Designing a minibinder against a dTTP/UTP pyrophosphatase

A phenylalanine, with a histidine beside it, lies at the heart of this site on the dTTP/UTP pyrophosphatase of Microvenator marinus. All structures and binding changes described here were computed, and none was observed experimentally.

Target sequence: MILASGSPRRREMMEQMGFKVHVRPSDIPEIPDENEGPMAYTRRLCEEKARSVSSNLDSDLWVLAADTVVVQDEKILEKPGDFEHAVSMLKLLSGRWHEVITSFCWNRADVLRVESVTTRVKFWDLDAKTIADYVNSGEPMDKAGAYGIQGLGGLLVEEIEGSFHSVVGLPISHVVRMLNALESESK

Starting binder: MRRSRQIRRLRRMRERQLESLERARLRYAKKNKDDPELVEKYFRVFQENQKYVNRSFDKELRYLEDDR

Folding the sequences together gives this model.
């Protein structure tokens, strides 16, 4: 299969499930359209990433693309710009539920199927020292919402409702089940 | 057949994640060995992490097993 993502975590999850993974990162604009909600945005992005990579292939392999956003108060939380921005994002998330939306897409030729998985994540009540120590680790700086659940950011999380792997970057059971269905339908 | 291999691999993913959490807990305990109350507080946090990881994997396993 072809993975239209540069994410090491997505590649690793697919490899652990027994896929031979060929990485082909997409290079498309990641800009929300006017009045586009977070779920619609992630669905559109994963489709565009898959089609962009699929259109340049000399192969009939399945292409997997995905997009993940962190949502609080109906707003997408981006990657922090600096230390102070990361601190303020974590203060916003502290002691509250927020959503992580991952959309994924399987594409081969004219066959394309998209699915979205929403996971609710609750943070502990975080004090200023905990937030500062975490931001000083550097882990938040390349992550939407200023945290990652597999690393040190897992210590910020009290509970999840949904898919742990969706928060990592791929709802792996949904991804695999969809491919099983698509391969069965092509007979 | 193929589904049984997928389920077996997902179970191994859970084992790897739980092992990773335990390694992180042990590293945290070693780093903070001079503050046993802090080590005890974060041990409880790691226990809660294990609970939500296990609950999530159980749902993921059931979803993969459920063939409709």

The 68-residue binder laid two helices across the site, surrounding target F164 with Q17, Y52, V53 and S56. Every mutation was made in the binder, on the running best, which was initially this starting design.

1. Under R9K, R55K, K59I and L64Q, predicted affinity fell sharply. Binder R9 had rested on target M17 and G18, and L64 on target V176, while R55 and K59 only grazed the surface. No reliable pose emerged, leaving the cause unresolved.

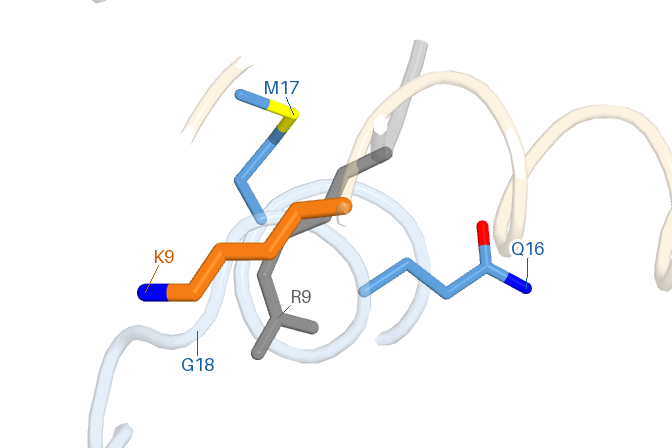
R9K near target Q16, M17 and G18, with the old side chain gray, the new one orange and target residues blue. The close-ups each come from a single predicted structure, whose polar contacts are dashed; the description keeps to bonds found in a majority of the models.

2. Carrying R2T and Y63R, the design was expected to bind more weakly than the running best. Binder R63 kept the tyrosine's contacts and added hydrogen bonds to target S173 and H174. However, T2 lost the salt bridge to target E183, which may have outweighed those gains.

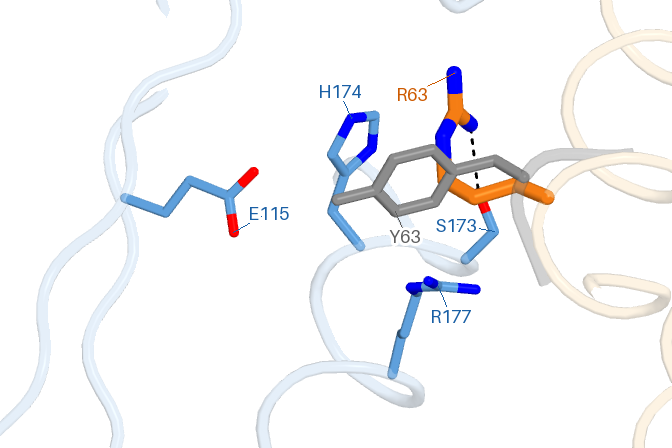
Y63R beside target S173, H174 and R177.

3. Following M13L and S56Y, the modelled complex was much less stable. Binder M13 had nestled against target M13, Q16, M17 and H165, while S56 hydrogen-bonded to the target backbone at G162 and F164. Tyrosine may have been too bulky for that close approach, though no dependable structure showed it.

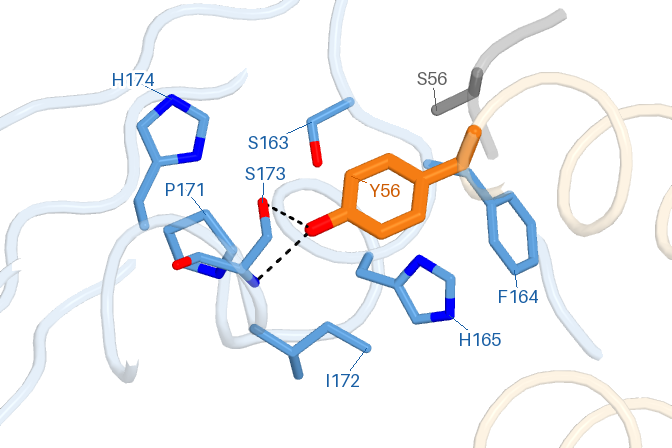
S56Y near target S163, F164 and H165.

4. In the computational screen, R9M, Q17A, Y52S and L64Q were predicted to weaken binding greatly. Binder Y52 had lain against target I149, V157, E158, I160 and F164. Serine probably could not fill this largely hydrophobic patch, but the accompanying mutations and an uncertain pose prevented assigning blame.

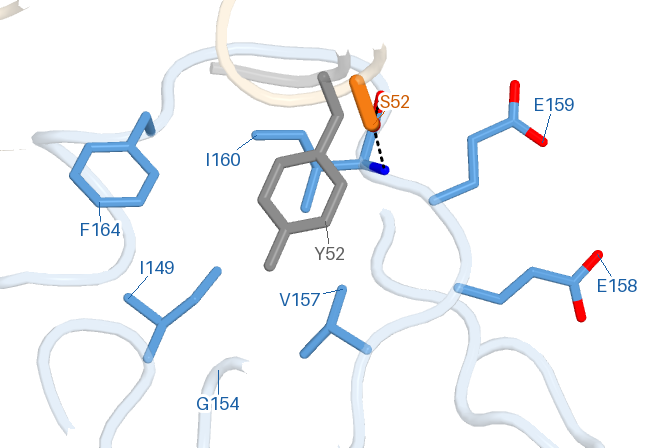
Y52S among target I149, V157, I160 and F164.

5. Under K59H and L64Y, computed affinity dropped steeply, and the binder could not be placed reliably. Binder K59 had hardly reached target G162, whereas L64 sat against target V176, where a larger aromatic ring may have fitted poorly.

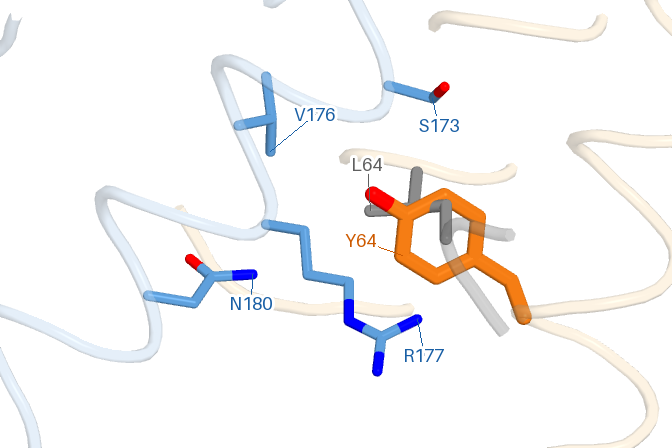
L64Y overlaid on the earlier pose, near target S173, V176 and R177.

6. Carrying E48Q and E60K, the design was predicted to bind far more weakly, with no settled pose. Binder E48 had leaned on target W124, and E60 had hydrogen-bonded to target S163 and H165. Lysine reversed the charge and could not accept hydrogen bonds, a plausible cost.

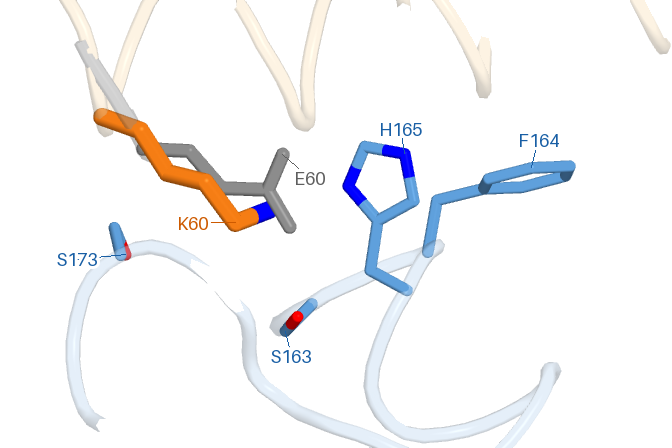
E60K overlaid on the earlier pose, near target S163 and H165.

7. Following Q17L and Y52F, the predicted complex was less stable. Binder L17 still touched target F164 and also reached Q150. F52 retained most of the ring's packing but lacked the hydroxyl that had bonded to the backbone of target G154, suggesting that this bond mattered.

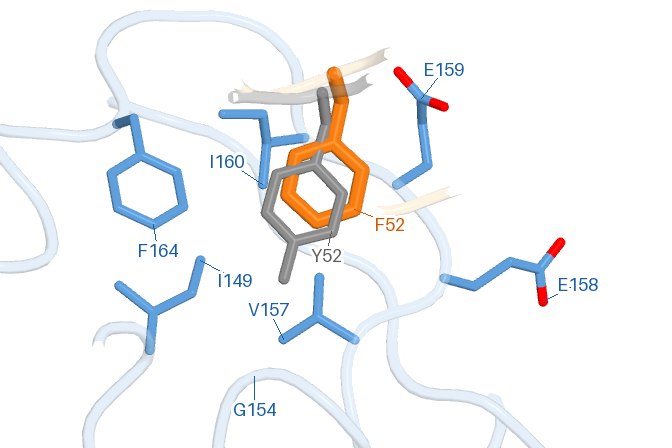
Y52F among target G154, V157, I160 and F164.

8. In the screen, N49P and K59N were predicted to weaken binding. Binder N49 had hydrogen-bonded to the backbone of target G154, while K59 was peripheral. Proline lost that bond and may have strained the second helix, and new bonds to target Q150 apparently did not compensate.

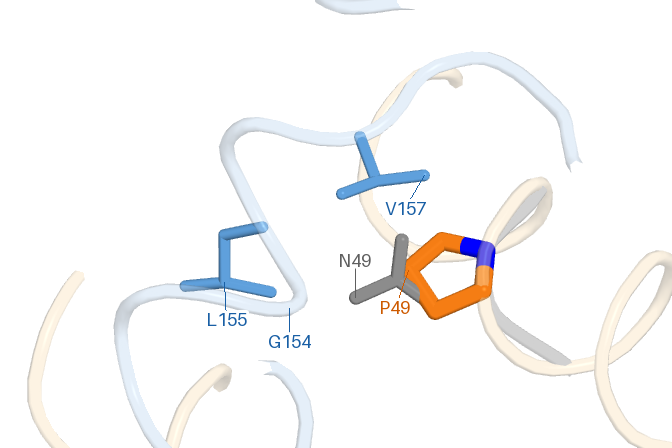
N49P beside target G154, L155 and V157.

9. Under S56T, E60Q, L64T and R68K, modelled affinity went down markedly. These mutations added a branch at binder position 56, close to the target backbone, neutralized the acid facing target H165 and shortened the side chain against target V176. Without a trustworthy pose, their effects remained conjectural.

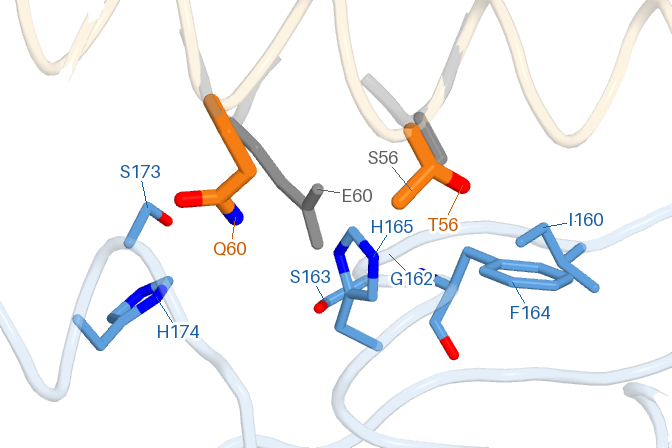
E60Q and S56T overlaid on the earlier pose, near target G162, F164 and H165.

10. Carrying R9I, Y42F, F57L and K59Y, the binder was expected to be much weaker than the running best. Its R9 had contacted target M17 and G18, and F57 target H165, while the other two sat at the margins. Shorter side chains at 9 and 57 may have lost packing, but the new arrangement was uncertain.

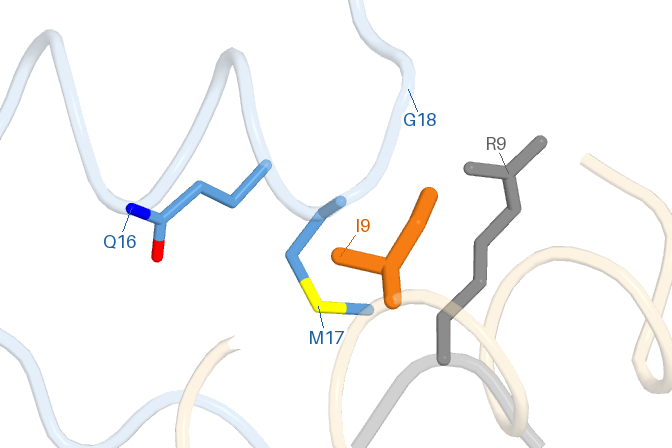
R9I near target Q16, M17 and G18.

11. Following R2Y, Y42F, F57W and E60H, the computed complex was far less stable. Binder W57 hydrogen-bonded to target H165, and H60 to target S163 and S173. Yet the salt bridge to target E183 vanished, and binder M13, F46 and L64 lost contacts, suggesting that the new rings disturbed the wider fit.

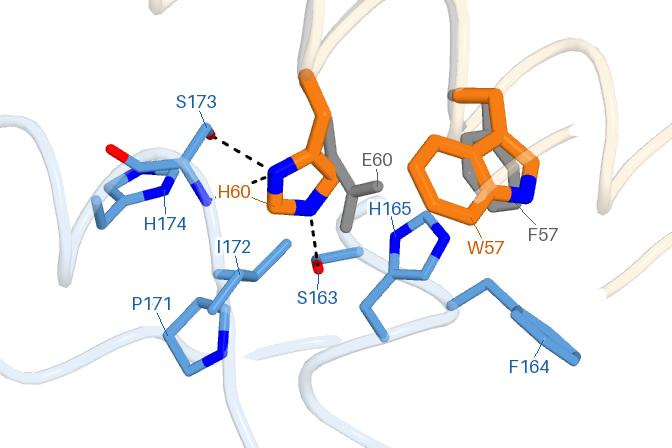
E60H and F57W near target S163, H165 and S173.

12. In the screen, A24L and Y42F were predicted to strengthen binding. Binder A24, on the first helix, had made no lasting contact, whereas leucine reached target L152. Position 42 still only brushed target T130, so the added hydrophobic contact was the likelier explanation, although it was not tested alone. Both mutations entered the running best.

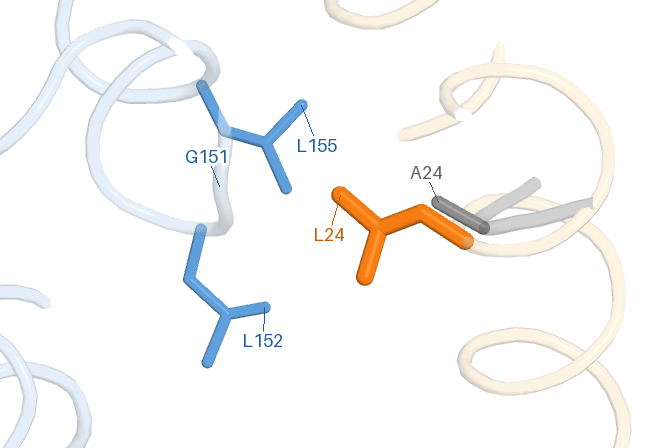
A24L beside target G151, L152 and L155.

13. Under E48R, E60V, Y63F and D66N, predicted affinity fell far below that of the new running best, and no credible pose remained. The binder lost three acids, including E60, whose hydrogen bond to target H165 valine could not reproduce. That loss may have contributed.

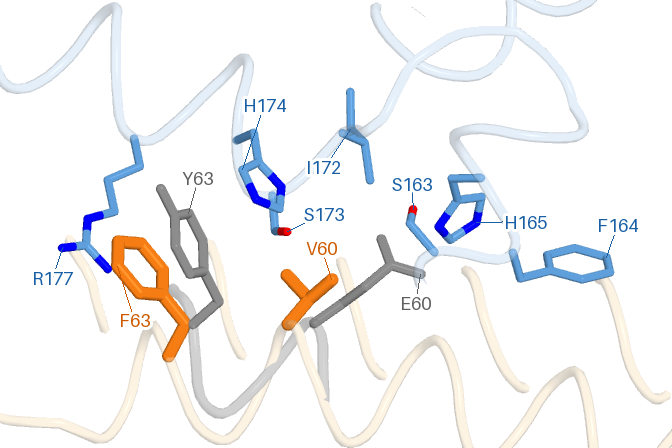
E60V and Y63F overlaid on the earlier pose, near target H165, S173 and R177.

14. Carrying F46Y, N49Q, F57L and E60H, the design was modelled as a much weaker binder. Y46 left target L155, Q49 bonded to the backbone of target I149 instead of G154, and L24 slipped off target L152. H60 gained contacts, apparently without offsetting the lost hydrophobic packing.

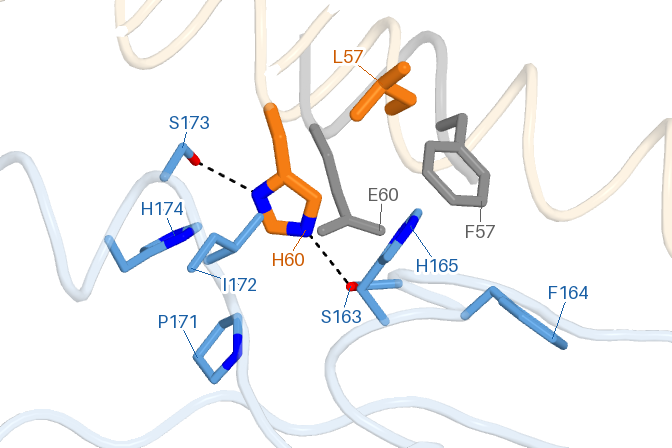
E60H and F57L near target S163, H165 and S173.

15. Following R9F, M13Y, S56Q and R68Q, the complex was predicted to be far less stable. Aromatic rings on the first helix may have crowded target M17, and glutamine may have been too long to replace serine against target F164. The pose was too uncertain to tell.

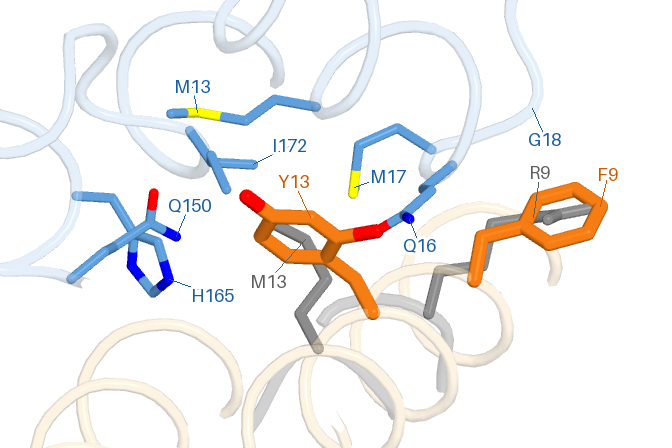
M13Y and R9F near target M13, Q16, M17 and H165.

16. In the screen, Q6W, V53L, S56Y and E60R were predicted to weaken binding severely, leaving no clear pose. Binder Q6 had hydrogen-bonded to target N180, and V53 and S56 had fitted against target F164. Extra bulk and the charge reversal beside target H165 were both plausible causes.

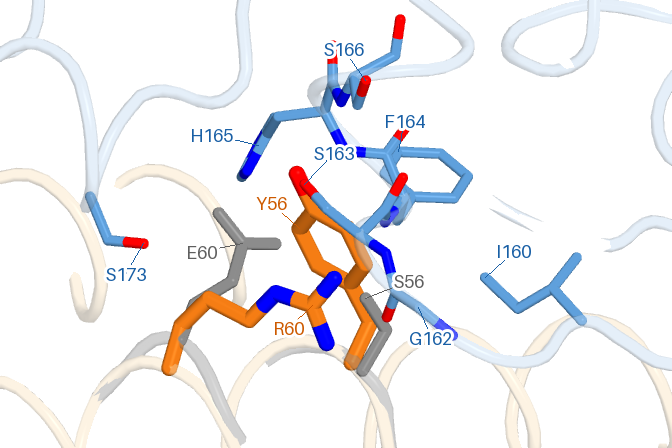
S56Y and E60R overlaid on the earlier pose, near target F164, H165 and S173.

17. Under L10V, L24Y, R55F and D67L, computed affinity declined steeply. Binder L10 had touched target M17, and L24 target L152, while the others were marginal. Valine may have been too short and tyrosine too large, though no reliable structure confirmed either.

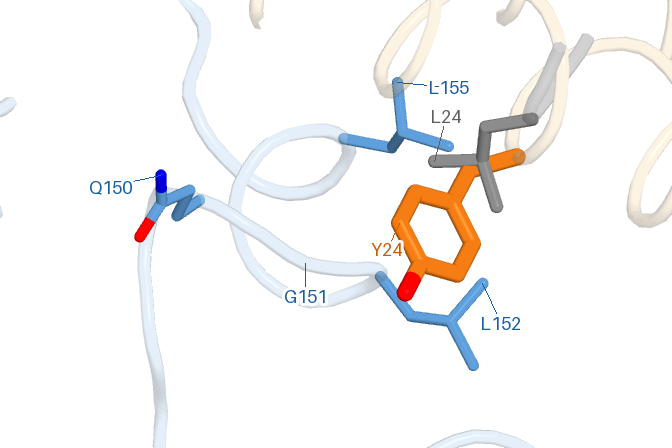
L24Y beside target Q150, G151 and L152.

18. Carrying V45Y, E60D, D66A and R68Q, the design was predicted to bind more strongly than the running best. Binder Y45 stayed against target W124 but left L155, and the shorter D60 kept its hydrogen bond to target H165 while adding one to S173. Positions 66 and 68 lost backbone bonds to target R177, and N49 and S56 lost bonds to target G154 and G162, respectively. A better-seated acid may have helped, but no mutation was isolated. All four were kept.

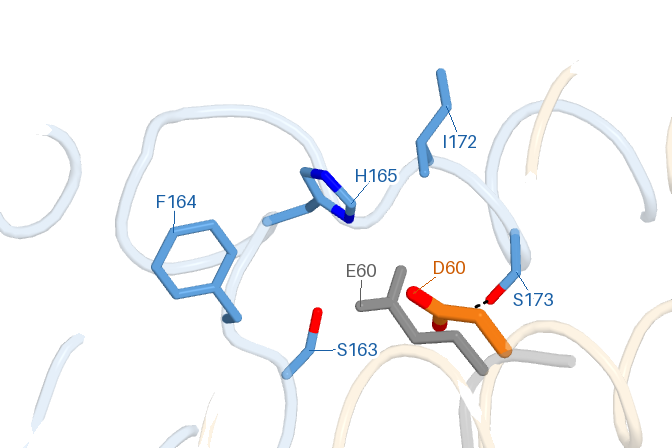
E60D near target S163, H165 and S173.

The best design overall combined A24L, Y42F, V45Y, E60D, D66A and R68Q.

Final sequence: MRRSRQIRRLRRMRERQLESLERLRLRYAKKNKDDPELVEKFFRYFQENQKYVNRSFDKDLRYLEADQ

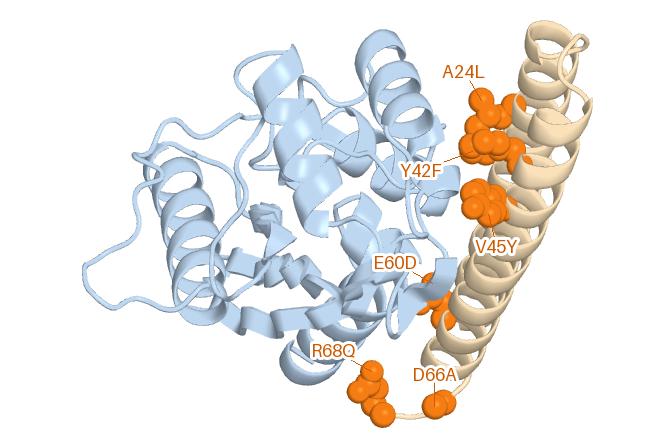
The final complex, with the target pale blue, the binder pale orange and side chains changed from the start as orange spheres.

The predictions favored a binder that enclosed target F164 with tyrosine at 52, valine at 53 and a small serine at 56, with Y52 and S56 also bonding to the target backbone. Around target H165 and S173, they favored phenylalanine at 57, an acid at 60 (aspartate in the best design) and tyrosine at 63. Hydrophobic contacts extended this core: binder L10 and M13 on target M17, L24 on target L152, F42 and F46 on target L155, and Y45 on target W124. At the edge, binder R2 paired with target E183.

The predictions disfavored designs that enlarged position 56, removed the acid at 60, stripped the ring or hydroxyl from 52, put proline in the second helix, or replaced R9 or L64. Because mutations always came in groups, these preferences remained inferences, but added hydrogen bonds repeatedly failed to raise predicted affinity when the salt bridge at position 2 or the surrounding packing was lost.